# A helical minibinder for a DUF1667 protein

The binder covers a surface where threonine-rich strand meets a helix bearing nonpolar side chains, with positively charged arginines and a lysine around the edges. This surface belongs to a DUF1667 domain-containing protein from Eubacteriales.

Target sequence: MSGLNTSLTCILCPMSCVLELTVEDGRVIQLSGNNCKLGPTYAEKEMINPTRTLTTTVEIEGARIARLPVKTQGEIPKSMILECIRDIGRIKVKAPIRRGEVVLENVAGTGINVIATRDLS

Starting binder, 67 residues: SRIRDEAEAMLEVVEGIDSEDAEALAEILKNFLELVDDFEDDEDAEVLEKALENLRELYDDIIKENS

Computed backbone of the complex, before any changes:
Amino acid sequence: MSGLNTSLTCILCPMSCVLELTVEDGRVIQLSGNNCKLGPTYAEKEMINPTRTLTTTVEIEGARIARLPVKTQGEIPKSMILECIRDIGRIKVKAPIRRGEVVLENVAGTGINVIATRDLS
Amino acid sequence: SRIRDEAEAMLEVVEGIDSEDAEALAEILKNFLELVDDFEDDEDAEVLEKALENLRELYDDIIKENS
């Protein structure tokens, strides 16, 4: 029920420390086995819920081209990326659109907005 | 995969086009290729295929404008 126990080899230095971790809700809540200060940071990045920016397109009416380039205004949990693509895929906007204009708020419930990356008229 | 192959082919072409639209699509294709690597099972394929169709639509418009 509580966190997942696992081990991970730290690759930040030649020591190759074997870290023993407990991960709960995408967070490292226990760590041992490190021989340097960088081990805890390394483990947290490898074990936390990875995030990334999503760039894609939405349909646009009344512009010279049919698709408007957009991006998330921040990083999205990797586990939510496909749901974000689905939500963004349902959006249709009308020209003109300015770079930076929000085309979708709170994509897939992430609290992250989707914005235009190009002016289109 | 077929999705990866098509996206890579489009990226190669648009990287050779000197326009802001092609530059924007190139960045989207690079991001998309990372997604394809992350989500290559059958349940993800439908979402990725639809996304690819949308990218192809933008690609076709860019090719038309630069021909």

The binder's second and third helices lie across the target's strand residues Thr55 to Thr57, Arg67 and Pro69, and its helix from Lys78 to Arg86. Target loops supply Arg52, Arg64 and Arg118. All structures and binding effects here are computed predictions, and none has been measured. Each step makes one edit to the parent sequence, the best design so far, and is judged against it.

## Over the target's strands

The first step changes alanine 51 to glutamine, which is predicted to be helpful. In the binder's third helix, Ala51 only grazes the target's Ile85. The longer glutamine reaches the target's Thr56 and forms a hydrogen bond, which probably accounts for the gain. Gln51 joins the parent sequence.

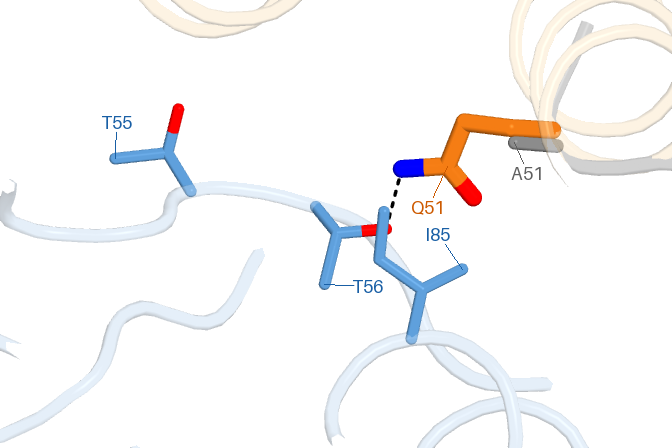
Alanine 51 to glutamine near the target's Thr55, Thr56 and Ile85, with the old side chain gray, the new one orange and target residues blue. Each close-up shows one of several predicted models, with close polar atoms joined by dashes; only those that persist from model to model count as bonds in the text.

Further along that helix, changing leucine 58 to tryptophan gives a poorer predicted binder. Leucine rests against the target's Arg67, while tryptophan also spreads over Thr57, Ile65 and Pro69. However, the binder's Ala24 loses the target's Pro69, Glu57 loses Ala66, and Glu34 loses its salt bridge to Arg52. The bulky ring may gain its contacts by displacing others. Leu58 stays.

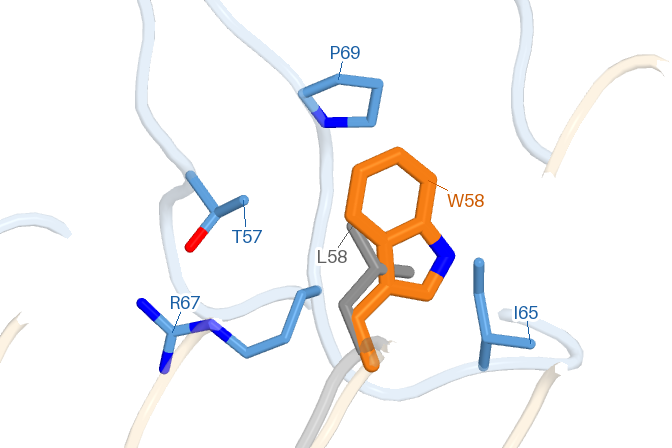
Leucine 58 to tryptophan, with the target's Thr57, Ile65, Arg67 and Pro69.

Alanine 24 to aspartate, in the second helix, ranks far better. Alanine touches the target's Pro69 and Arg118; aspartate keeps the proline contact and forms a salt bridge with the arginine, as the binder's Asp21 gives up its own. Elsewhere, the binder's Gln51 settles against the target's Ile85, and Glu57 pairs with Arg67. A well-placed negative charge beside Arg118 is the likely cause, perhaps aided by these adjustments. Asp24 is carried forward.

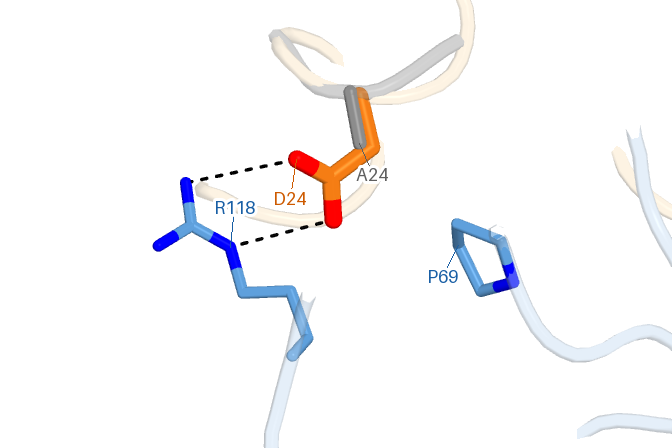
Alanine 24 to aspartate beside the target's Pro69 and Arg118.

## Along the target's helix

Aspartate 38 to glutamate is predicted to be harmless, though no gain. Near the end of the binder's second helix, Asp38 forms salt bridges with the target's Arg52 and Lys78. Glutamate keeps only Arg52, while the binder's Asp44 picks up the target's Arg86. The exchange appears to even out, and the parent sequence is unchanged.

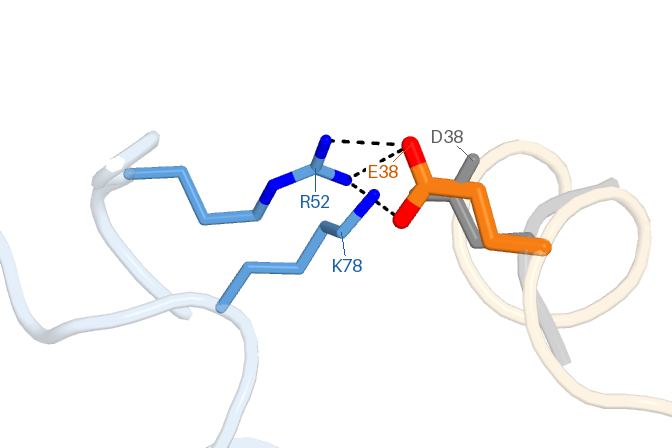
Aspartate 38 to glutamate, with the target's Arg52 and Lys78.

Changing valine 47 to isoleucine leaves the ranking about level. This third-helix valine lies against the target's Ile85 and Arg86, and the slightly larger isoleucine also reaches Leu82. Either branched, nonpolar side chain seems to cover the patch adequately, so Val47 remains.

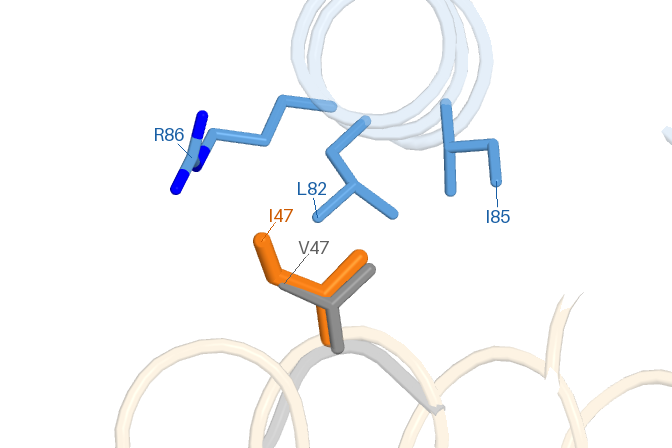
Valine 47 to isoleucine against the target's Leu82, Ile85 and Arg86.

Leucine 35 to methionine is predicted to be tolerated, with no clear benefit. From the binder's second helix, both side chains meet the target's Ile81. They are similar in size and both hydrophobic, which plausibly makes them interchangeable here. Leucine is retained.

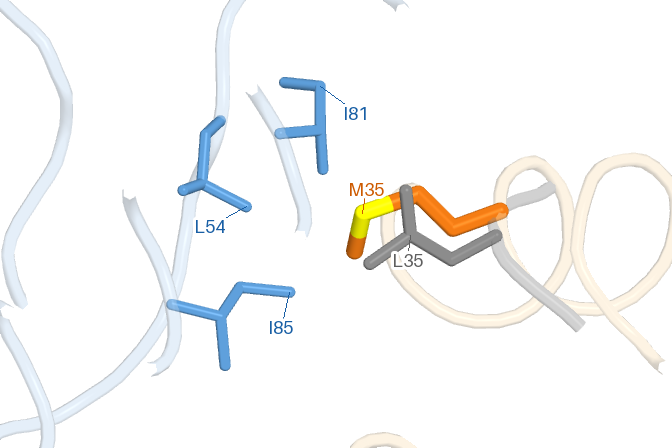
Leucine 35 to methionine, with the target's Leu54, Ile81 and Ile85.

The next step, aspartate 38 to tyrosine, scores about the same as the parent sequence. The salt bridges to the target's Arg52 and Lys78 disappear, but tyrosine still leans on Lys78, and the binder's Val47 gains contact with the target's Leu82. Since a neutral ring does as well as either acid, charge seems dispensable at this position. The edit is not kept.

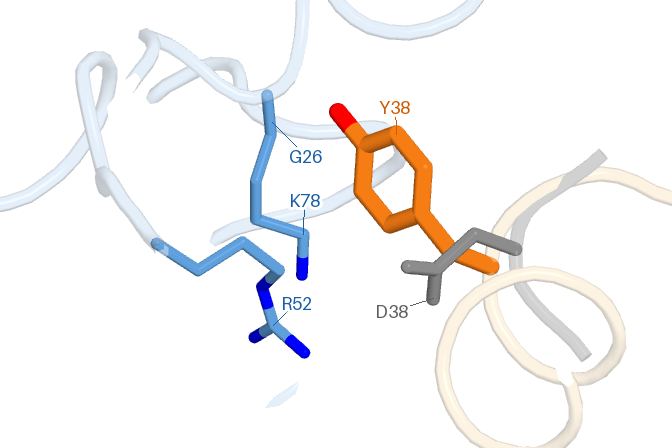
Aspartate 38 to tyrosine, with the target's Gly26, Arg52 and Lys78.

## Around the target's Arg67 and Pro69

Glutamate 57 to proline makes little predicted difference. The binder's Glu57 lies against the target's Ala66 and Arg67 and pairs with the arginine's charge; proline keeps only an uncharged contact with Arg67. The binder also loses the salt bridges from Glu34 to the target's Arg52 and from Glu65 to Arg64. In return, its Asn54 gains a backbone hydrogen bond with the target's Arg67, and its Leu55 meets Thr57. These may compensate, although proline usually strains a helix. Glu57 stays.

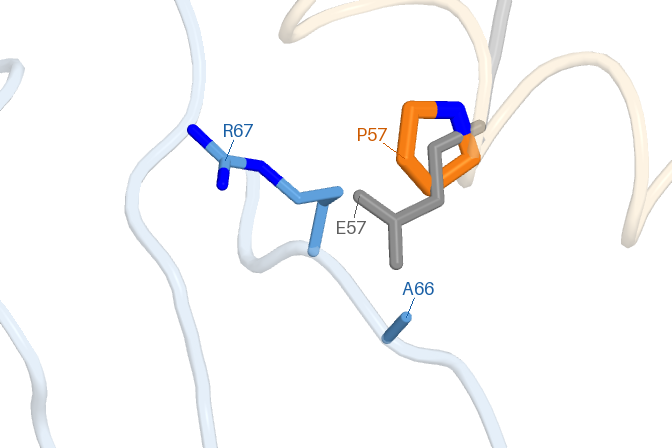
Glutamate 57 to proline beside the target's Ala66 and Arg67.

Isoleucine 28 to asparagine is predicted to be severely damaging. From the middle of the binder's second helix, Ile28 covers the target's Thr55, Thr56 and Pro69. Asparagine keeps the threonines and hydrogen-bonds to the Thr56 backbone, but loses Pro69. The binder's Asp21 regains its salt bridge to the target's Arg118, while Glu57 loses its bridge to Arg67. The new hydrogen bond apparently cannot repay the loss of nonpolar cover, and the edit is dropped.

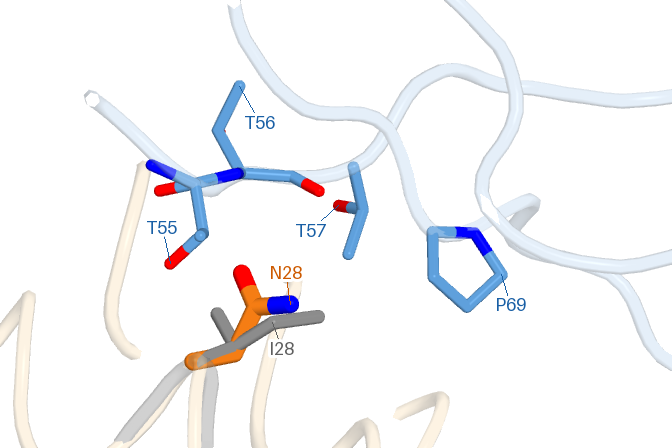
Isoleucine 28 to asparagine over the target's Thr55, Thr56, Thr57 and Pro69.

Isoleucine 28 to threonine scores below the parent sequence too, though less severely. Threonine again touches the target's Thr55 and Thr56 without reaching Pro69, while the binder's Asn54 gains a hydrogen bond to the target's Arg67. Both replacements suggest a need for a hydrophobic side chain long enough to meet the proline. Threonine's methyl group and isoleucine-like branching may soften the loss. Ile28 remains.

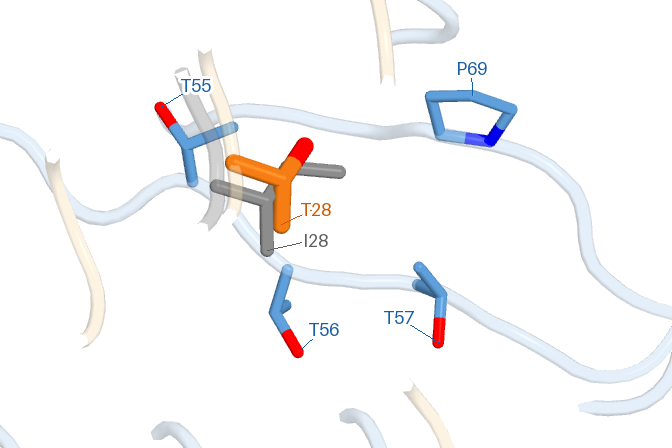
Isoleucine 28 to threonine over the target's Thr55, Thr56, Thr57 and Pro69.

In the third helix, asparagine 54 to glutamine ranks far worse. Asn54 sits against the target's Arg67, and glutamine keeps that contact while adding a hydrogen bond to it. The contacts do not explain the drop; the longer chain may simply fit poorly. Asparagine is retained.

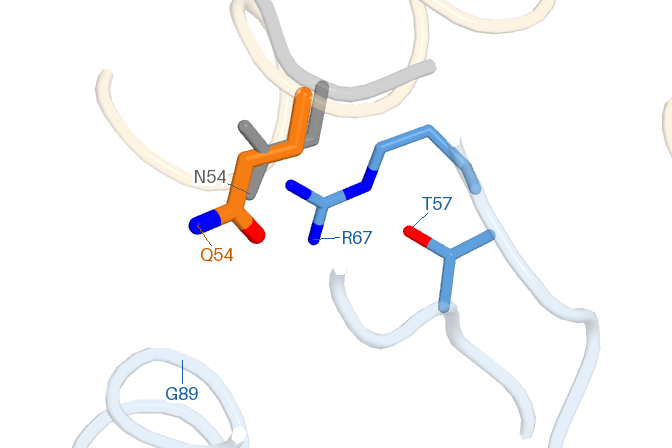
Asparagine 54 to glutamine, with the target's Thr57, Arg67 and Gly89.

## The charged rim and the threonine strand

Glutamate 65 to proline is predicted to be harmful. Near the end of the binder's third helix, Glu65 forms a salt bridge with the target's Arg64, whereas proline makes no lasting contact. The lost charge pair may be responsible, as may a disturbed helix end. The edit is discarded.

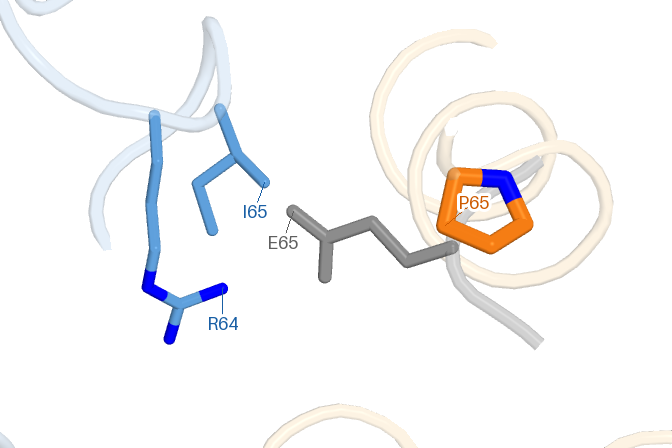
Glutamate 65 to proline near the target's Arg64 and Ile65.

Changing glutamate 34 to asparagine yields a poorer predicted binder. In the second helix, Glu34 pairs with the target's Arg52. The shorter, neutral asparagine has no persistent partner, so either charge or reach could be what is missing. Glu34 stays.

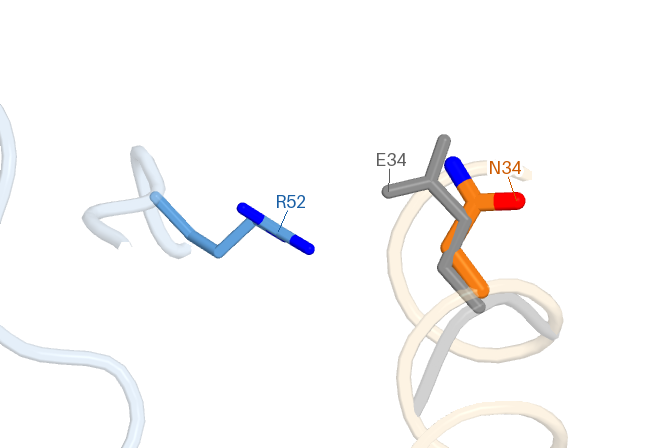
Glutamate 34 to asparagine opposite the target's Arg52.

Glutamate 34 to aspartate ranks about even with the parent sequence. The salt bridge dwindles to a faint contact with the target's Arg52. Aspartate is about the size of asparagine but keeps the charge, so a nearby negative charge seems to matter more than a close pairing. With nothing gained, glutamate remains.

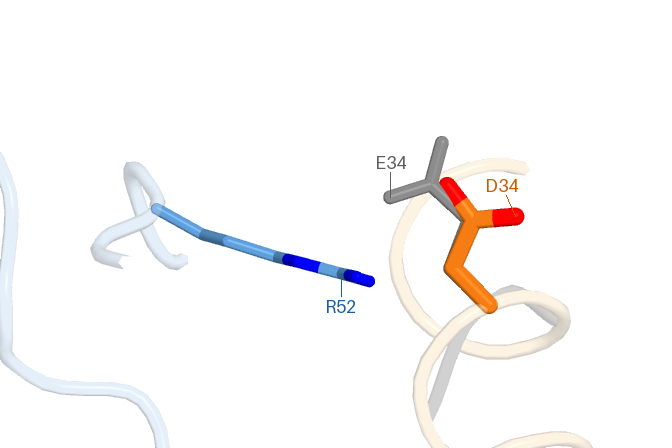
Glutamate 34 to aspartate opposite the target's Arg52.

Leucine 55 to histidine, in the binder's third helix, is predicted to be advantageous. Leucine just brushes the target's Thr57, and histidine similarly brushes Thr56, while the binder's Glu34 loses its salt bridge to the target's Arg52. These contacts offer no clear reason for the gain, though a more polar side chain may suit the neighboring threonines. His55 enters the parent sequence.

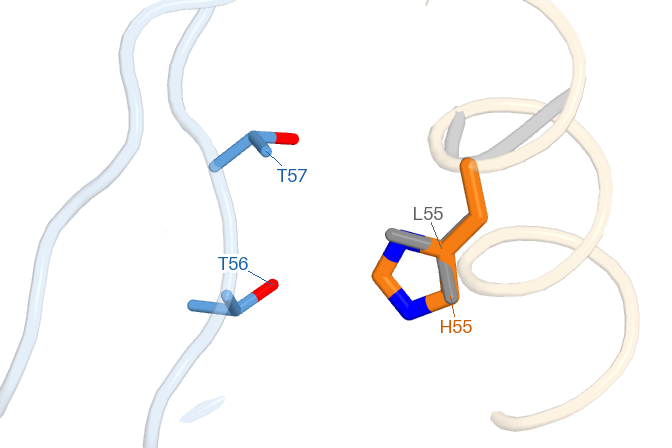
Leucine 55 to histidine near the target's Thr56 and Thr57.

With His55 in place, aspartate 38 to glutamate again scores level with the parent sequence. Here the binder's Asp38 pairs with the target's Lys78, and glutamate switches to Arg52. The binder's Asn54 gains a hydrogen bond to the target's Arg67, while Asn31 loses touch with the target's Leu54. One charged partner seems as good as the other, and Asp38 stays.

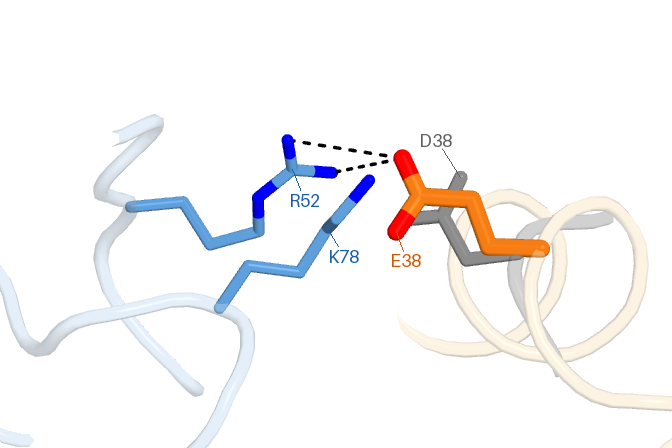
Aspartate 38 to glutamate in the His55 binder, with the target's Arg52 and Lys78.

## The whole interface

The best design carries alanine 24 to aspartate, alanine 51 to glutamine and leucine 55 to histidine. It ranks far better than the starting binder, and its interface is predicted with confidence.

Final sequence: SRIRDEAEAMLEVVEGIDSEDAEDLAEILKNFLELVDDFEDDEDAEVLEKQLENHRELYDDIIKENS

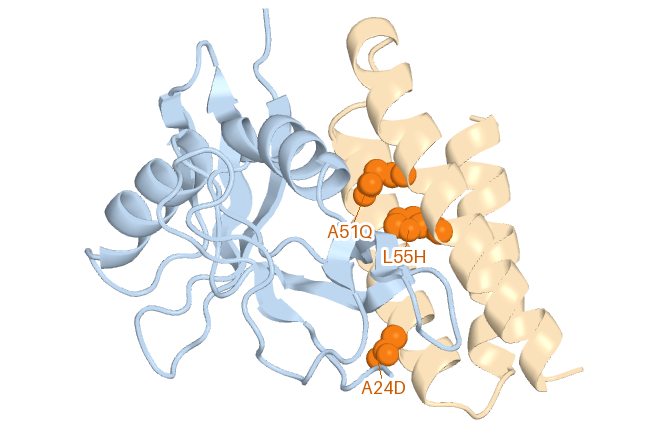
The final complex, with the target pale blue, the binder pale orange and the side chains that differ from the start as orange spheres.

The predictions favor nonpolar cover at the center. The binder's Ile28 spans the target's Thr55, Thr56 and Pro69, and Leu58 rests on Arg67. Against the target's helix, binder position 35 accepts leucine or methionine, and position 47 valine or isoleucine. The binder's Phe39 also covers that helix, and its Asn31 and Asp61 hydrogen-bond to the target's backbone, though these were never varied.

Beside this center, the predictions favor particular polar side chains on the binder: Gln51 reaching the target's Thr56, the short Asn54 against Arg67, and histidine over leucine at position 55. At the rim they favor acids, above all the binder's Asp24 facing the target's Arg118, along with Glu65 facing Arg64 and either acid at position 34 near Arg52. Binder positions 38 and 57 are more forgiving.

The predictions argue against small polar residues at binder position 28, tryptophan at 58, glutamine at 54, a neutral asparagine at 34 and proline at 65. An extra contact or hydrogen bond is not enough on its own: this target appears to reward side chains whose size and charge match their spot.